The binder covered a surface made mostly of loops on a bacterial YbhB/YbcL family Raf kinase inhibitor-like protein, where aromatic rings and prolines lay among charged side chains. No binding measurements enter this account; every structure and outcome is a prediction.

Target sequence: MPAPFKFTTTPFADGDSMHRDFTCEGSNVSPALEWNGVPDGTKSQTLILEDPDAPRRTFTHWVLFNVPGDTTRLPRGLDVKTAFPKSDPAPREGRNDFGNVGYGGPCPPPGDGPHRYIFRLFAVDTTLELDEGVSNDAVMQAMDGHILAEAERTGTYER

Starting 65-residue minibinder: VDPFDADSPEFRRLREEMLRYAAERRGRDDDEIMRAMRREVRALAGDDDRKFQFYFYQLYYALFR

Here is the predicted structure of the unmutated complex.
Amino acid sequence: MPAPFKFTTTPFADGDSMHRDFTCEGSNVSPALEWNGVPDGTKSQTLILEDPDAPRRTFTHWVLFNVPGDTTRLPRGLDVKTAFPKSDPAPREGRNDFGNVGYGGPCPPPGDGPHRYIFRLFAVDTTLELDEGVSNDAVMQAMDGHILAEAERTGTYER
Amino acid sequence: VDPFDADSPEFRRLREEMLRYAAERRGRDDDEIMRAMRREVRALAGDDDRKFQFYFYQLYYALFR
């Protein structure tokens, strides 16, 4: 019986608070993530972390693409070269809305209430021919028509 | 304990300057405003990435809220 495409293990329950280590108030490292049910035909996976509660538009915190199709977990504090030393194509990271490549953790203003930080995982039927440092929009556009499934897990954080 | 002060005089001056800058461009090209914000906050923060992340996010809320 095929498992559904969904997150199985995160260091916070769905909808619950994220530890400060994953935020600007701590170590500012990505959480460990595990999932199951990657569909047949998946050639790559994309992971995007977004804050939809930011003003004006959704704020992108992390863009990671070309994760191998057989991957079911990422370590805490992901370093792509260390985690995927022999992958071809290698996973790459895009530019977050801070303007940096890679993970930029939650950092909402004090007193703004809890924000949702949504980890969106996409199973994609192709690899993306995109350079490191590309925008969330470029990744989303490259995936258009190629998404086999999507899973999500939500953490919250407030200051 | 918050490691950086959102009420510092240097950040207040930056925020006021960027609010004026954004007022002419509001709704036209948010990406241009975002690039200007990154440049100015980087100048304030120097090589301190945690300071950059803190002030950038504060400025983002000031300009786009």
């Amino acid at each position: 019986m095929p498992a559904p495409f969904k997150f199985t293990t995160t260091p916070f329950a769905d909808g619950d608070s994220m530890h400060r280590d994953f935020t600007c108030e701590g170590s500012n490292v990505s959480p460990a993530l595990e999932w199951n049910g990657v569909p047949d035909g998946t050639k790559s996976q994309t992971l995007i972390l977004e804050d939809p509660d930011a003003p004006r538009r959704t704020f992108t915190h992390w863009v990671l693409f070309n994760v191998p199709g057989d991957t079911t977990r990422l370590p805490r504090g992901l370093d792509v070269k260390t985690a995927f030393p022999k992958s071809d194509p290698a996973p790459r990271e895009g530019r977050n809305d801070f303007g940096n490549v890679g993970y930029g953790g939650p950092c909402p203003p004090p007193g703004d209430g809890p924000h949702r930080y949504i980890f969106r995982l996409f199973a994609v039927d192709t690899t993306l021919e995109l350079d490191e440092g590309v925008s969330n929009d470029a990744v989303m556009q490259a995936m258009d028509g190629h998404i086999l499934a999507e899973a999500e897990r939500t953490g919250t954080y407030e200051r | 304990v918050d490691p950086f002060d959102a009420d510092s005089p240097e950040f207040r001056r930056l925020r006021e300057e960027m609010l004026r800058y954004a007022a002419e461009r509001r709704g036209r090209d948010d990406d241009e405003i975002m690039r200007a914000m990154r440049r100015e906050v980087r100048a304030l923060a120097g090589d301190d990435d945690r300071k950059f992340q803190f002030y950038f996010y504060q400025l983002y809320y000031a300009l786009f809220r």

The binder's third helix made most of the contacts, lying across the target's Phe59, Phe98, Cys107, Pro55 and Pro109. Around the second helix, binder Asp30 and Asp31 formed salt bridges with target Arg56 and Arg57. Each candidate was compared with the baseline, the best design up to that point.

The first candidate, Asp2→Pro/Arg26→Gln/Phe54→Tyr/Phe64→Leu, left predicted affinity about level. In the binder's loops, position 2 lost its salt bridge to target Arg159, and position 26 stayed off the interface. On the third helix, Tyr54 leaned on target Cys107 instead of Arg159, while Leu64 left Pro55 but added a backbone hydrogen bond to Arg56. Gains and losses may have cancelled, and the baseline stood.

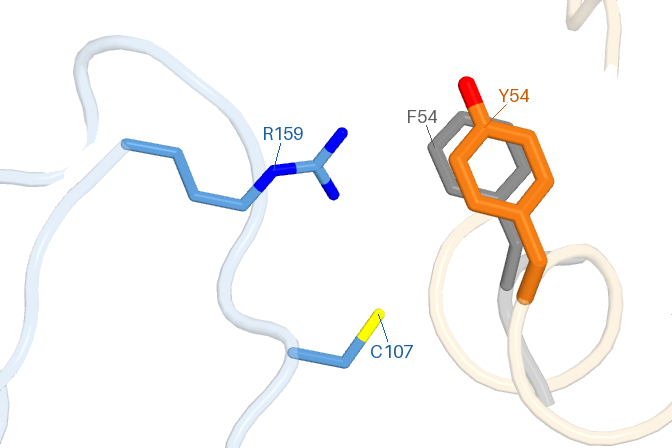
Phe54→Tyr beside target Cys107 and Arg159, with the old side chain gray, the new one orange and target residues blue. These views use one predicted model apiece and draw its polar contacts as dashes; only those that persist from model to model count as bonds in the text.

Phe52→His/Gln53→Ala/Tyr61→Lys, all on the third helix, was predicted to diminish binding. Binder Phe52 and Gln53 had rested on target Phe98, and Tyr61 had lain against Pro55 and Pro109 while hydrogen-bonding to His115. The candidate could not be placed reliably on the target, so its new contacts were unknown and no single swap could be blamed.

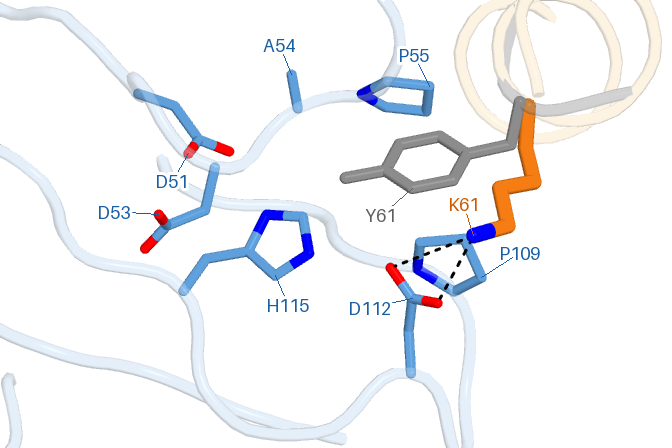
Tyr61→Lys near target Pro55, Pro109, Asp112 and His115.

With Tyr57→Met, midway along the third helix, predicted affinity rose sharply. The tyrosine had hydrogen-bonded to target Asp51 and His61 and touched Phe59, Phe98, Cys107 and Pro108. Methionine gave up those bonds and Pro108 but kept the other nonpolar partners. Elsewhere, binder Phe54 gained target Cys24, and binder Asp31 lost its salt bridge. A flexible, nonpolar chain probably fitted this site more easily than a rigid ring, whose buried hydroxyl must repay the cost of shedding water. This became the baseline.

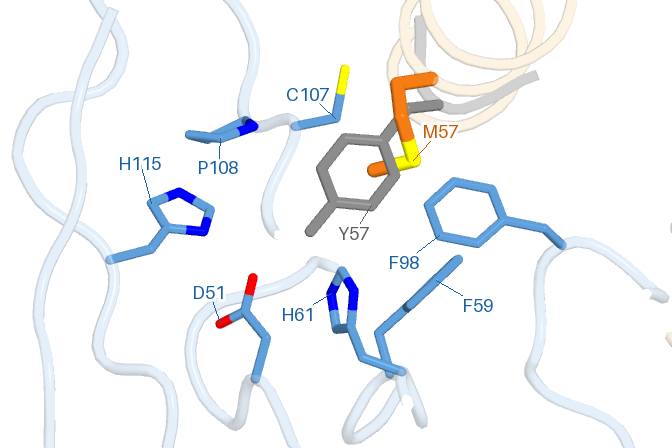
Tyr57→Met among target Asp51, Phe59, His61, Phe98 and Cys107.

Ser8→Leu/Gln58→Asn was predicted to boost binding. Loop position 8 had no lasting target contact in either form, and shortening position 58 on the third helix removed only a glancing touch on target Pro110. Binder Asp31 regained its salt bridge to target Arg57, but the swapped residues' own contacts did not explain the gain. Both swaps were carried forward.

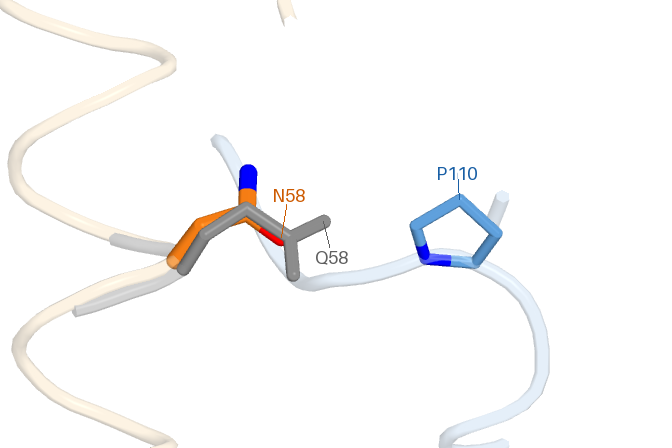
Gln58→Asn next to target Pro110.

Predicted affinity fell steeply with Tyr61→Lys alone. Lysine kept target Pro109 and formed a salt bridge with Asp112, but lost the ring's contacts with Pro55 and His115. Binder Arg65 lost its own bridge to Asp112, Phe64 slipped off Pro55, and Arg50 came close to the like-charged target Arg20. Prolines stack well against aromatic faces, and a charge pair apparently could not replace that fit.

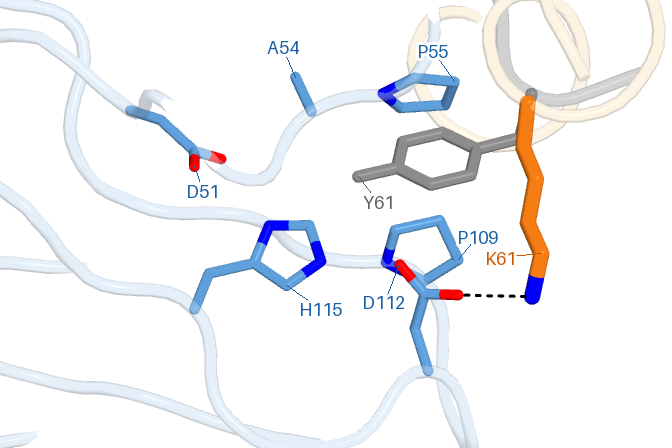
Tyr61→Lys with target Pro55, Pro109, Asp112 and His115.

Next came Asp49→Glu/Gln53→Ala/Leu63→Val/Arg65→Gly, and predicted affinity rose. On the third helix, Glu49 just reached target Asn100, and Val63 remained out of contact. Ala53 surrendered glutamine's hydrogen bonds to target Asn28 and the Gly105 backbone, only grazing Cys24, Phe98 and Cys107. Terminal Gly65 gave up the Asp112 salt bridge. New hydrogen bonds joined binder Gly27 to target Arg56 and binder Arg50 to the Glu25 backbone, though binder Arg38 now sat near the like-charged target Arg57. The binder may have settled differently, with no swap separately creditable. All four entered the baseline.

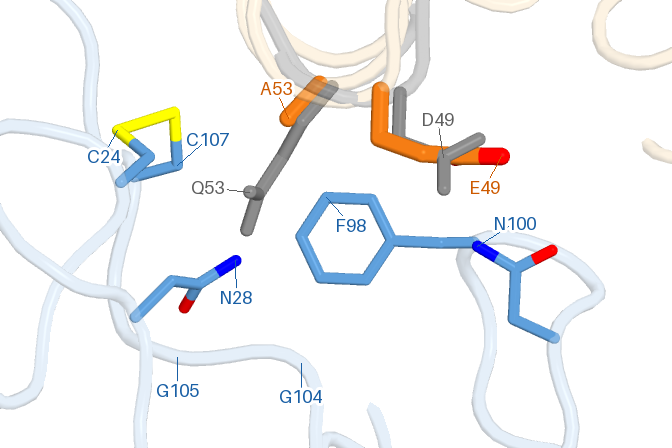
Gln53→Ala and Asp49→Glu near target Cys24, Asn28, Phe98, Asn100 and Cys107.

Asp2→Thr/Phe54→Trp/Gly65→Leu was predicted to diminish binding greatly. Thr2 lost the salt bridge to target Arg159. Trp54 kept phenylalanine's partners, target Cys24, Glu25, Cys107 and Arg159, and added a hydrogen bond to the Cys24 backbone, while Leu65 rested more fully on Pro55. The lost charge pair or the bulkier ring may have hurt, but the contacts hardly accounted for so large a drop.

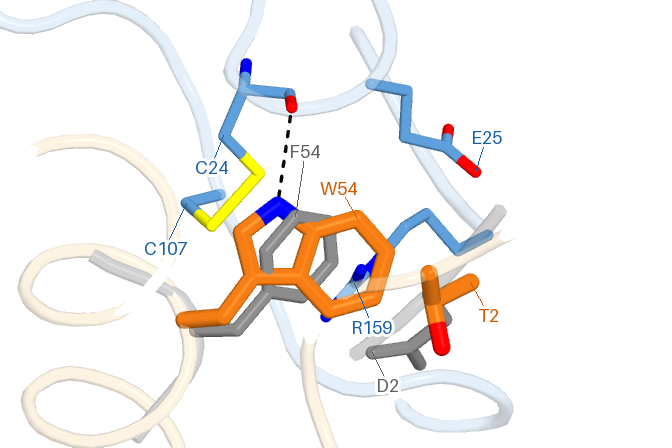
Phe54→Trp and Asp2→Thr with target Cys24, Glu25, Cys107 and Arg159.

For Glu32→Asp/Phe56→Tyr/Tyr61→Lys, predicted affinity fell a long way. Position 32, on the second helix, made no lasting contact either way. Tyr56, on the third, still met target Phe59 and Phe98 but brought a hydroxyl into nonpolar company. Lys61 touched both prolines yet exchanged His115 for Asp112, and binder Arg38 lost a salt bridge to target Asp97. Either aromatic swap could have contributed.

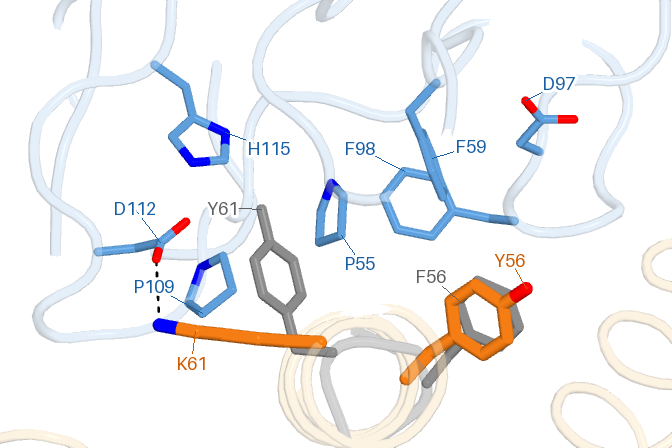
Tyr61→Lys and Phe56→Tyr near target Pro55, Phe59, Phe98, Pro109, Asp112 and His115.

Ala6→Pro/Tyr61→Lys was predicted to diminish binding. Loop position 6 stayed clear of the target. Lys61 paired with target Asp112 at the expense of Pro55 and His115, making it the likelier cause.

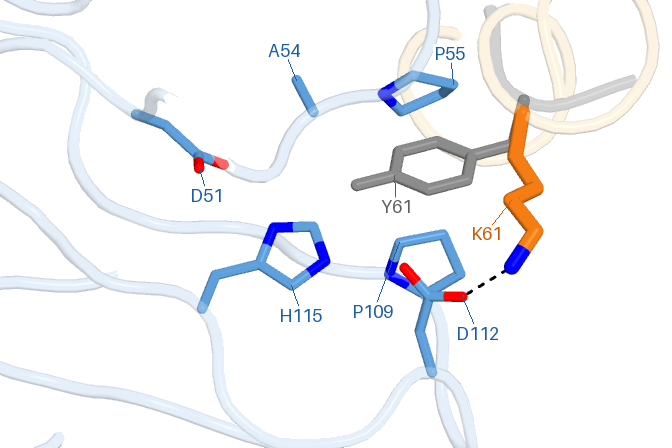
Tyr61→Lys beside target Pro55, Pro109, Asp112 and His115.

When Tyr61→Lys was made alone on this baseline, predicted affinity fell. The Asp112 salt bridge again replaced the contact with target Pro55 and the hydrogen bond to His115. Lysine was therefore unfavorable even with no binder Arg65 to compete for Asp112, which pointed to the missing ring.

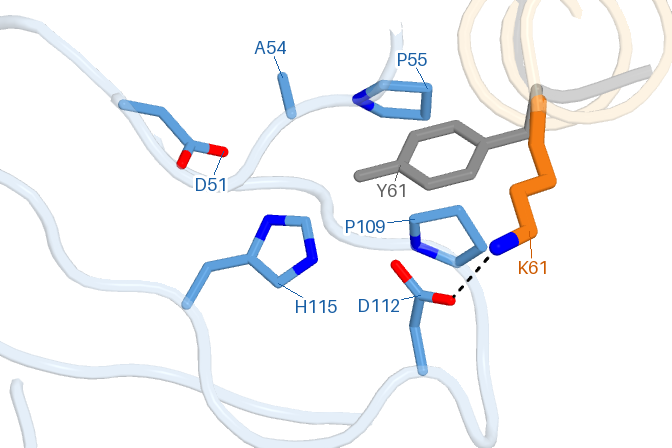
Tyr61→Lys amid target Asp51, Pro55, Pro109, Asp112 and His115.

Phe56→Met/Met57→Ile/Tyr60→Phe brought a large fall in predicted affinity, and no dependable binding arrangement emerged. These third-helix residues had all touched target Phe59, and Tyr60 had also hydrogen-bonded to the Pro55 backbone. Phenylalanine lacks the hydroxyl for that bond, and branched isoleucine is less adaptable than methionine, but the swaps' effects could not be separated.

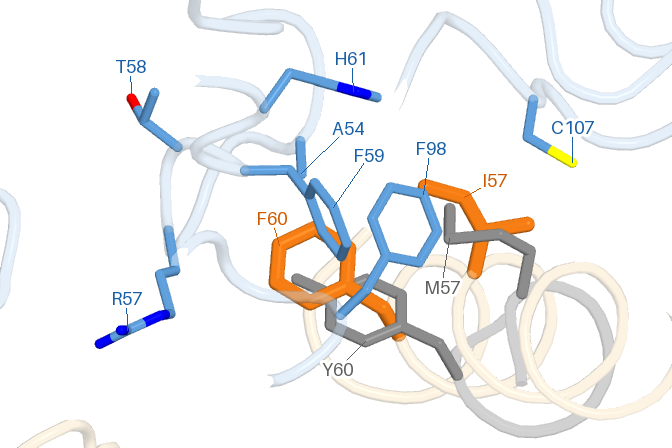
Tyr60→Phe and Met57→Ile near target Phe59, His61, Phe98 and Cys107.

By itself, Phe56→Met was predicted to diminish binding severely. The ring had spanned target Phe59 and Phe98, whereas methionine reached only Phe98. Being nonpolar was seemingly not enough here; the position appeared to need a broad aromatic face.

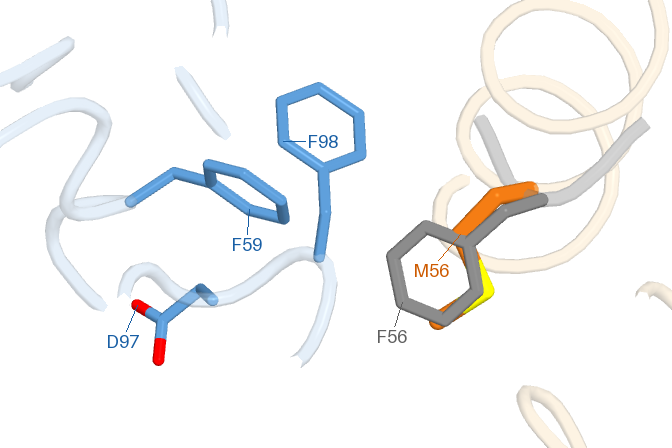
Phe56→Met with target Phe59, Asp97 and Phe98.

Predicted affinity fell heavily with Phe52→Leu/Phe54→Leu/Tyr61→Asn. Along the third helix, Leu52 only brushed target Phe98, Leu54 retained just Cys24, and Asn61 just Pro109. Binder Arg42 and Glu49 gained hydrogen bonds to target Asn100, while binder Gly27 and Met34 lost their contacts. The smaller side chains probably left too much surface uncovered for new polar bonds to compensate.

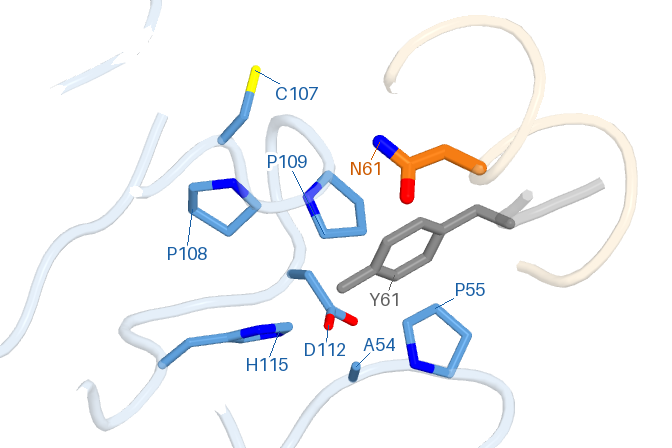
Tyr61→Asn near target Pro55, Pro109, Asp112 and His115.

Ala36→Val/Ala53→Asn/Tyr61→Lys was predicted to diminish binding. Position 36, on the second helix, remained outside the interface, and Asn53 settled against target Phe98. Lys61 once more traded Pro55 and His115 for Asp112, which could explain the result without implicating asparagine.

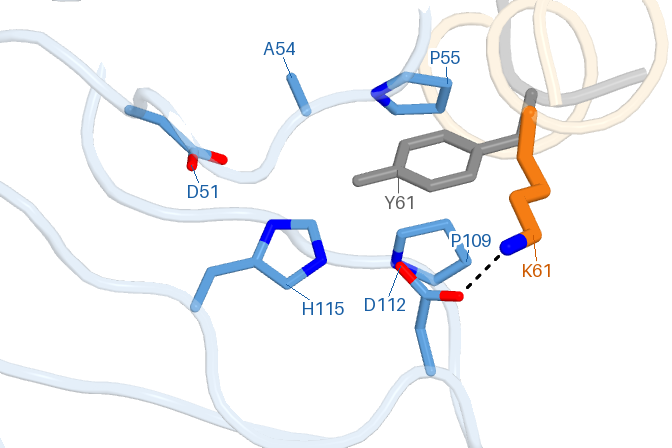
Tyr61→Lys alongside target Pro55, Pro109, Asp112 and His115.

With Leu14→Val/Glu16→Ala/Ala53→Met, predicted affinity rose. Positions 14 and 16, on the first helix, had no lasting target contacts before or after. Where Ala53 had made only light contact, methionine nestled against target Cys24, Asn28, Phe98, Gly104 and Cys107. Filling that space with a pliable nonpolar chain was the likeliest explanation, although the swap was not tested alone. All three joined the baseline.

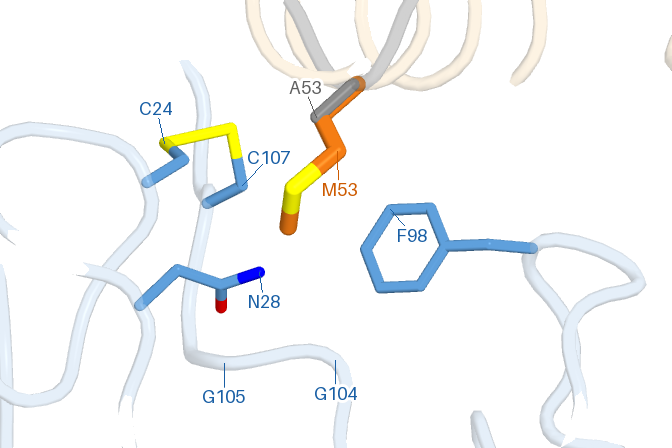
Ala53→Met among target Cys24, Asn28, Phe98, Gly104 and Cys107.

Glu49→Asp/Met57→Tyr/Tyr61→Glu was predicted to diminish binding. The shorter Asp49 lost a hydrogen bond to target Asn100. Tyr57 regained its bond to target Asp51 and touched more residues than methionine, but reversed an earlier gain. Glu61 stayed on the prolines while losing the His115 bond and placing negative charge near Asp112. Each swap was a plausible contributor, and the baseline stood.

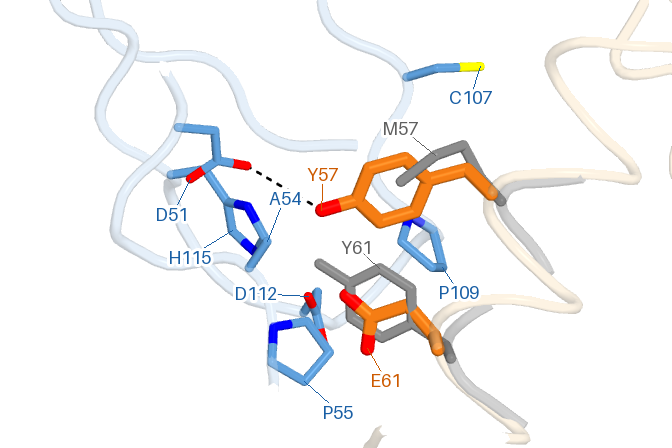
Met57→Tyr and Tyr61→Glu near target Asp51, Pro55, Cys107, Pro109, Asp112 and His115.

The best design overall was the baseline reached with Leu14→Val/Glu16→Ala/Ala53→Met. Relative to the start it carried Ser8→Leu/Leu14→Val/Glu16→Ala/Asp49→Glu/Gln53→Met/Tyr57→Met/Gln58→Asn/Leu63→Val/Arg65→Gly. Its predicted affinity was far higher, and its interface was modelled with confidence.

Final sequence: VDPFDADLPEFRRVRAEMLRYAAERRGRDDDEIMRAMRREVRALAGDDERKFMFYFMNLYYAVFG

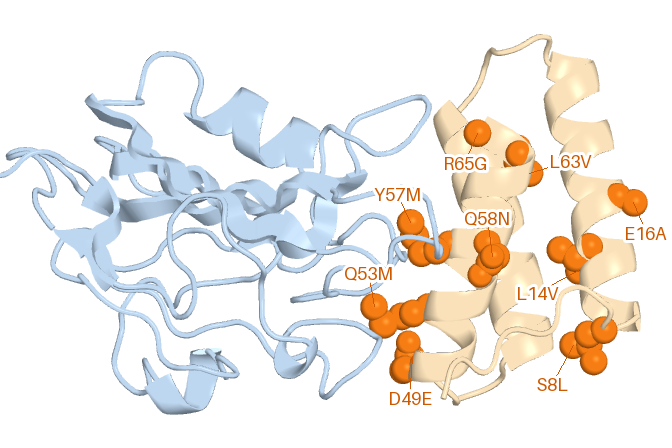
The whole final complex, with the target pale blue, the binder pale orange and side chains that differ from the start as orange spheres.

Against this target, the predictions favored a helix that combined flexible nonpolar side chains with aromatic rings. The clearest preferences, each from a single swap, were binder Met57 against target Phe59, Phe98 and Cys107, Phe56 across Phe59 and Phe98, and Tyr61 against Pro55, Pro109 and His115. Grouped swaps gave more tentative support to binder Met53 beside target Cys24 and Cys107, phenylalanines at 52 and 54, and Tyr60 at Pro55.

Around that core, the best design kept complementary charges: binder Asp2, Asp30 and Asp31 faced target Arg159, Arg56 and Arg57, and binder Arg38 faced Asp97. Binder Glu49 reached target Asn100. The predictions argued against tyrosine at binder position 57, methionine at 56 and lysine at 61, and more loosely against shrinking the interface rings. An extra hydrogen bond or salt bridge was not in itself a sign of stronger predicted binding, especially when it cost close nonpolar contact.